User: How does this minibinder sit on its target, a gammaproteobacterial dephospho-CoA kinase?

Target: MLIGLTGGIASGKSTVANMFRQLGIPVASADEISRSLTVPNQPTWQAIVDRFGDDILQADQQIDRAALRQLVFSDPEAKHDLETILHPLIKEALEDWHRQQTSLFQVLEIPLLFETNSQTMVDRILVVDCSPELQKSRLKERDNLSDDEVNAILAQQYSRHQRLAQADDIIVNDADIEHLQAQIEQLVATYRQLDTASKSL

Starting binder: SPYSAAEIERMEGLRELKELAAIFAKYDPEIAELVRQAHAVLGAGGDKEKLRALLQKISAIKAKSDNSDEEYVKAFISTVQTLRKFL

Reply: Mainly through its fourth helix. Binder Phe76, Ile77 and Val80 cover a nonpolar patch formed by target Leu164, Ala165, Ile170 and Val172, flanked by salt bridges from Glu70 to target Arg160 and Arg84 to target Asp168. Below, residues numbered above 100 are the target's and the rest are the binder's. All structures and binding changes are computed, not observed.

User: Taking that as the baseline, is Ala63Val+Ser68Asp tighter, looser or the same?

Reply: Much looser, in the prediction, with no reliable pose. Ala63's backbone hydrogen-bonds to target Gln162, while Ser68 has no steady contact. Branched valine may crowd that close approach.

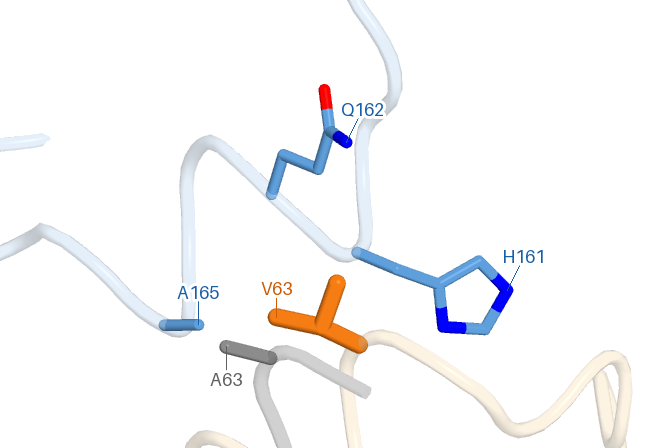
Ala63Val near target His161, Gln162 and Ala165, with the old side chain gray, the new orange and target residues blue. Dashes in these pictures mark polar contacts in a single prediction; the text counts only contacts that most of the models share.

User: Does Ala63Val+Lys74Arg hold on any differently?

Reply: Yes, it is predicted to lose hold badly, again without a dependable pose. Lys74 only grazes target Asp174 and arginine keeps its charge, so suspicion falls on the shared valine.

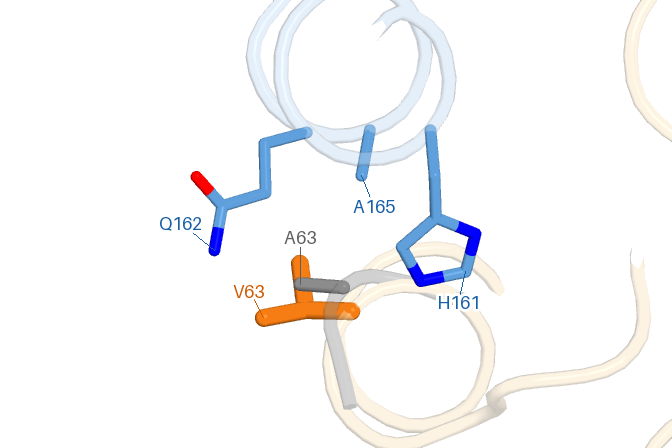
Ala63Val beside target His161, Gln162 and Ala165.

User: Predict the effect of Asp66His+Arg84Val on complex formation.

Reply: It is predicted to be strongly disfavoured, with placement uncertain. Valine cannot reproduce Arg84's salt bridge and hydrogen bond to target Asp168. Asp66 only brushes His161, but its replacement may contribute.

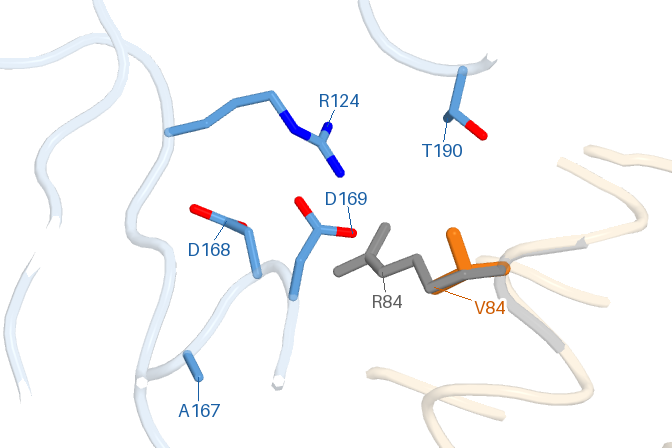
Arg84Val overlaid on the baseline pose, with target Arg124, Asp168 and Asp169.

User: How does binding shift with Glu70Trp+Lys85Leu?

Reply: Predicted binding shifts far downward, and no clear pose emerges. Tryptophan removes the charge pairing with target Arg160, a likelier cause than losing Lys85's faint contact with Gln186.

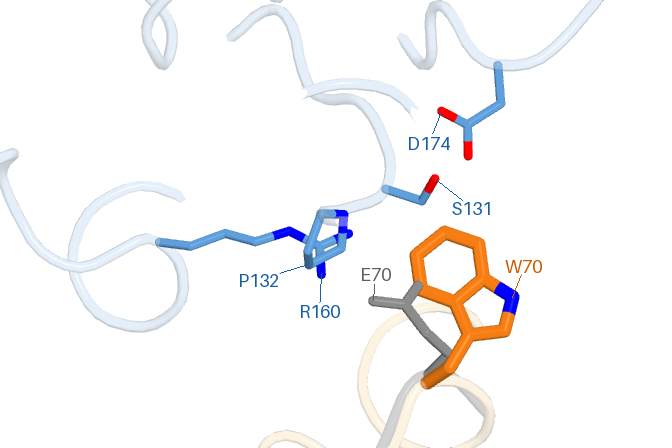
Glu70Trp overlaid on the baseline pose, with target Ser131, Arg160 and Asp174.

User: Evaluate Lys74Asp+Arg84Met against the baseline.

Reply: It probably underperforms by a wide margin, with no trustworthy pose. Methionine has reach but cannot form the salt bridge to target Asp168, and Asp74 could repel Asp174.

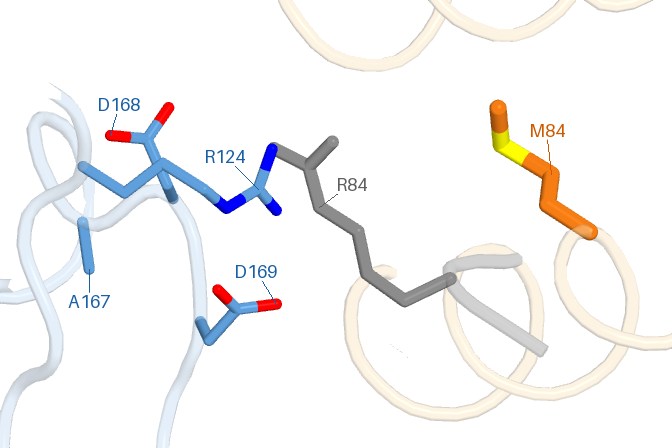
Arg84Met overlaid on the baseline pose, with target Arg124, Asp168 and Asp169.

User: What is the verdict on Leu55Lys+Arg84Gln?

Reply: Tighter, as modelled, so it becomes the baseline. Arg84 sat near positively charged target Arg124; neutral Gln84 hydrogen-bonds to it and rests against Asp169 and Thr190. Unlike the unengaged leucine, Lys55 bonds to Asp168's backbone, though it too lies near Arg124. The edits plausibly divide the work, so neither earns sole credit.

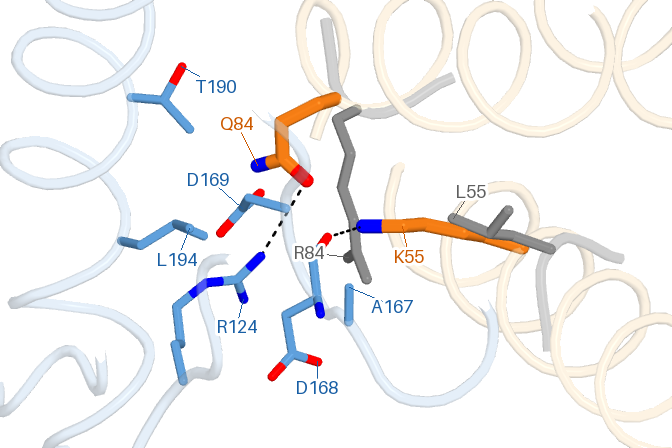
Arg84Gln and Leu55Lys with target Arg124, Asp168, Asp169 and Thr190.

User: Does swapping in Asp66His+Glu70Ser change the hold?

Reply: Yes, the predicted hold is far weaker and the pose unresolved. Small serine, like bulky tryptophan, gives up the salt bridge to target Arg160, suggesting charge matters. However, His66 also appeared in an earlier loss.

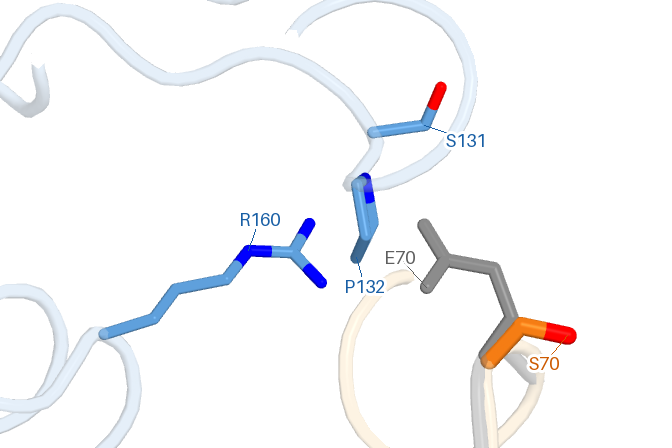
Glu70Ser overlaid on the baseline pose, with target Ser131, Pro132 and Arg160.

User: What does Phe76Leu+Ile77Val do to complex formation?

Reply: It is predicted to be heavily disfavoured, with no convincing pose. Phe76 covers target Leu164 and Ala165, and Ile77 meets Leu164, Ile170 and Val172. Both replacements are nonpolar but smaller, perhaps underfilling the patch.

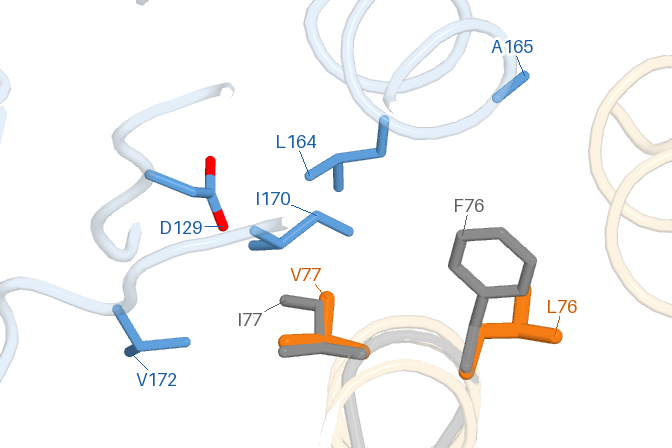
Ile77Val and Phe76Leu with target Leu164, Ala165, Ile170 and Val172.

User: Which way does binding move with Ile61Ala+Lys62Ile?

Reply: Upward, in the prediction, and both edits join the baseline. Lys62's hydrogen bond to target His161 gives way to isoleucine lying against His161 and Ala165. Ser59 also reaches Ala165 as Phe76 leaves it, and Glu70 meets Ser131. Better nonpolar packing may explain the gain, though Ala61, which has no steady contact, could help indirectly.

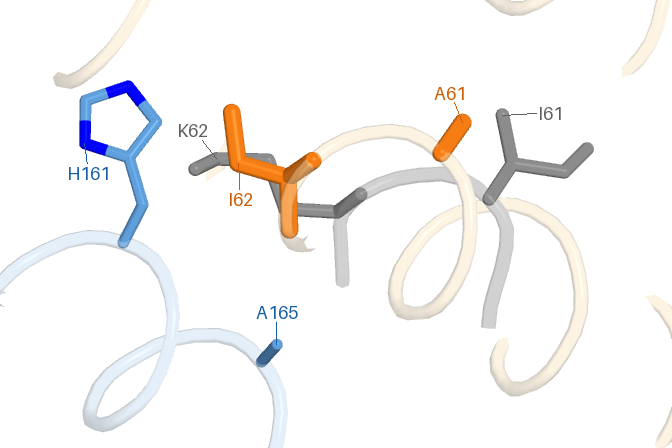
Lys62Ile and Ile61Ala with target His161 and Ala165.

User: How does Ser68Asp+Glu71Pro compare?

Reply: It probably matches the baseline, which stays. Position 68 skims target His161 either way, and 71 remains off the interface. Tolerance of Asp68 here adds to the suspicion about Val63.

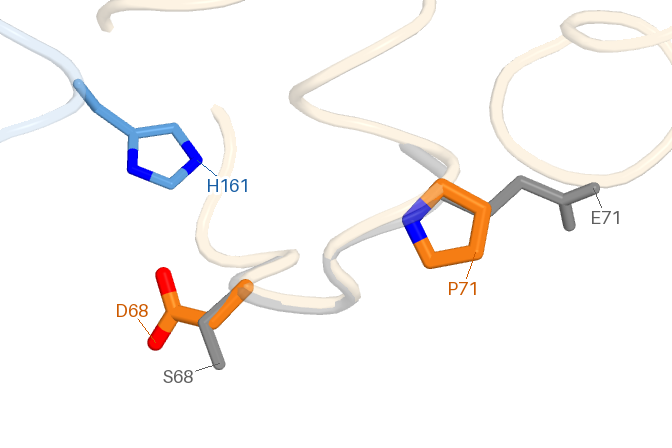
Ser68Asp and Glu71Pro with target His161.

User: Is Leu54Tyr+Phe76Val tighter, looser or the same?

Reply: Far looser, by prediction. Neither residue at 54 engages the target. Val76 still touches target Leu164, but the Lys55–Asp168 and Ala63–Gln162 hydrogen bonds disappear despite new contacts elsewhere. The larger ring may help seat both helices.

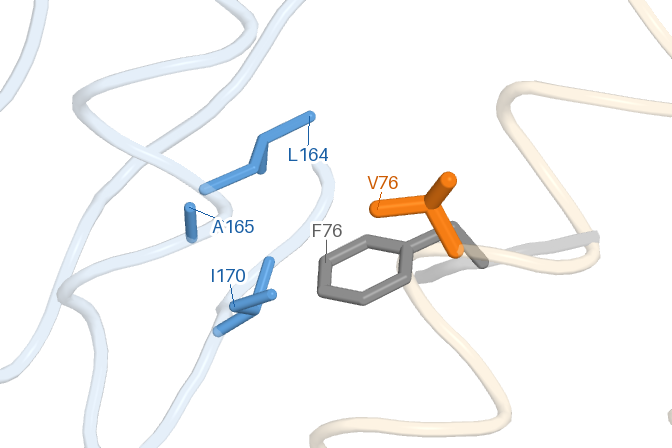
Phe76Val with target Leu164, Ala165 and Ile170.

User: Would Gln56Lys+Ser68Asp hold on differently?

Reply: Not really; the predicted hold is about the same, and the baseline stands. Position 56 stays clear of the target and 68 only brushes His161, so neither new charge finds a firm partner.

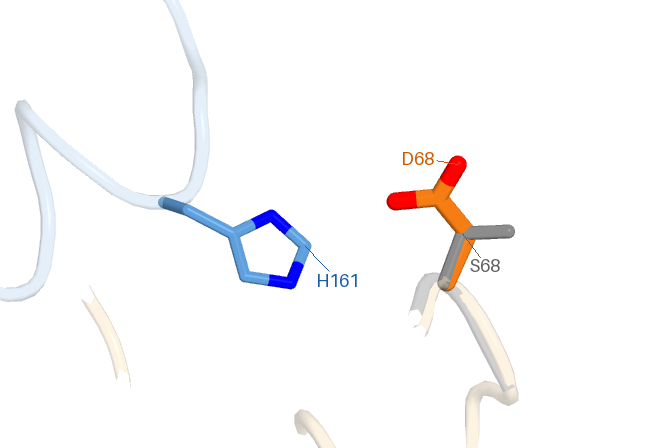
Ser68Asp with target His161.

User: Predict complex formation with Lys55Met+Ile77Met.

Reply: It is predicted to be strongly disfavoured. Met55 drops the bond to target Asp168's backbone, although Gln84 gains one. Met77 keeps isoleucine's partners: Asp129, Leu164, Ile170 and Val172. Flexible methionine may fit less snugly, but the contacts hardly explain so large a loss.

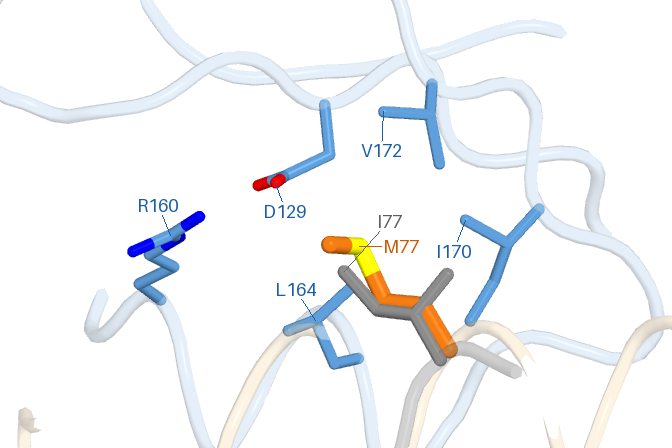
Ile77Met with target Asp129, Leu164, Ile170 and Val172.

User: Does binding shift with Ala63Gln+Tyr72Arg?

Reply: It is predicted to shift downward. Gln63 leans on target Ala165 but loses the backbone bond to Gln162, while position 72 grazes His161 either way. As with valine, extra bulk at 63 may hinder a close approach.

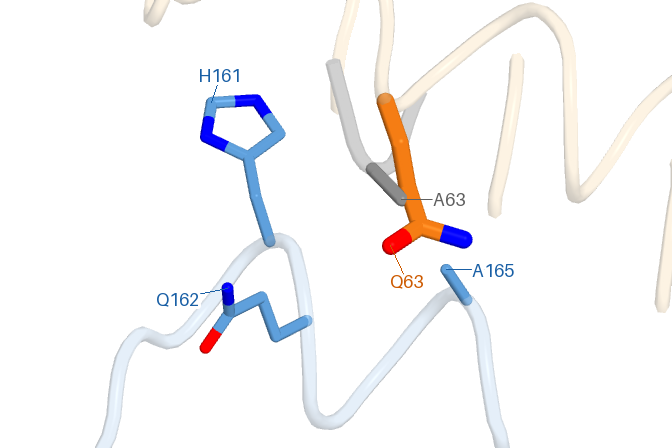
Ala63Gln with target His161, Gln162 and Ala165.

User: Evaluate Lys74Arg+Leu87Ile.

Reply: It probably matches the baseline, so it is not adopted. Lys74 by now forms a salt bridge with target Asp174, which arginine preserves. Ile87 gives up only a glancing touch on Leu194.

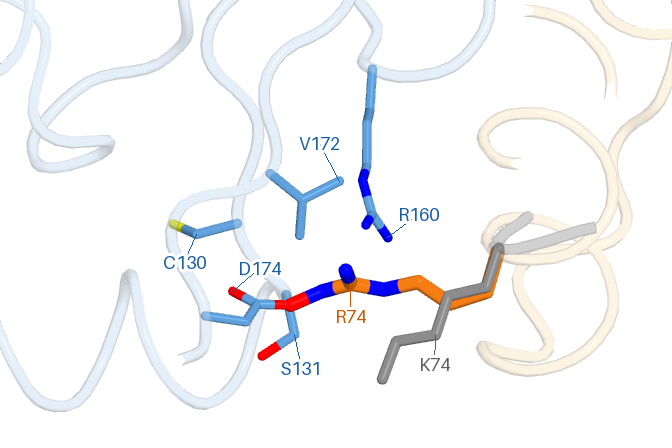
Lys74Arg with target Arg160, Val172 and Asp174.

User: Your verdict on Glu70Tyr+Val80His?

Reply: Much looser, as computed. Tyr70 loses target Arg160 and Ser131. His80 keeps valine's contact with Ile170, adds Asp168 and Asp169, and bonds to Ala167's backbone, but Gln81 loses its bond to Gln183. The additions apparently cannot offset the losses.

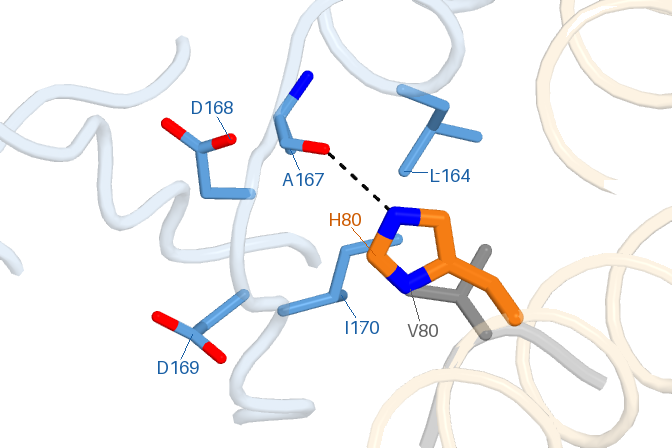
Val80His with target Ala167, Asp168, Asp169 and Ile170.

User: If we swap in Val73Glu+Gln81Leu, does the hold change?

Reply: Yes, it is predicted to weaken greatly. Leucine cannot make Gln81's hydrogen bonds to target Gln183 and the Ile170 backbone, and position 73 moves from Arg160 to His161. The pose shifts and the Lys55 and Ala63 bonds break, suggesting that Gln81 helps align the binder, though Glu73 may share responsibility.

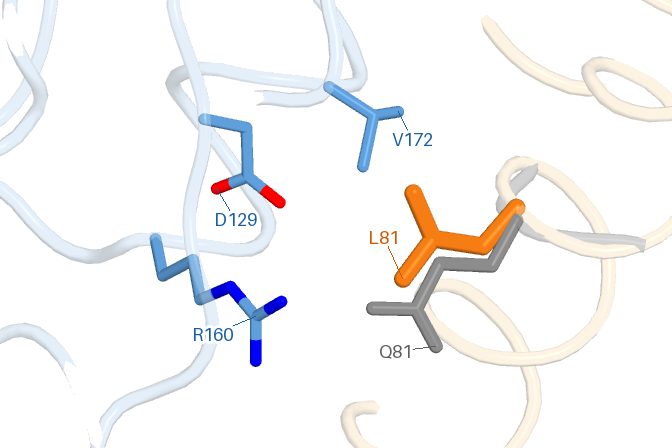
Gln81Leu with target Asp129, Arg160 and Val172, the baseline overlaid on the new pose.

User: Which design is best overall?

Reply: The one carrying Leu55Lys+Ile61Ala+Lys62Ile+Arg84Gln, predicted to bind far better than the start, with a confidently modelled interface.

Final binder: SPYSAAEIERMEGLRELKELAAIFAKYDPEIAELVRQAHAVLGAGGDKEKLRALKQKISAAIAKSDNSDEEYVKAFISTVQTLQKFL

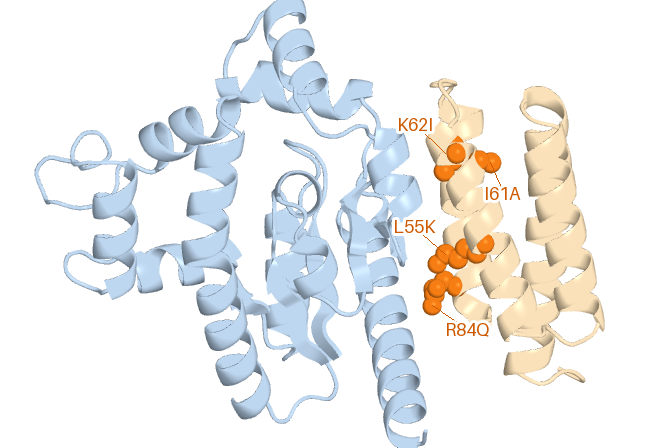
The whole final complex, target pale blue and binder pale orange, with side chains that differ from the start as orange spheres.

User: What does this target want from a binder?

Reply: Edits came in pairs, so single-position lessons are inferences. The predictions favour a well-filled nonpolar centre: Phe76, Ile77 and Val80 over target Leu164, Ile170 and Val172, with Ile62 against His161 and Ala165 and a small Ala63 beside Gln162.

Around it they favour matched polar partners: acidic Glu70 for target Arg160, lysine or arginine at 74 for Asp174, Gln81 for Gln183 and the Ile170 backbone, and neutral Gln84 for Arg124 together with Lys55 for Asp168's backbone.

They argue against shrinking 76 or 77, enlarging 63, removing the charge at 70, and putting nonpolar side chains at 81 or 84.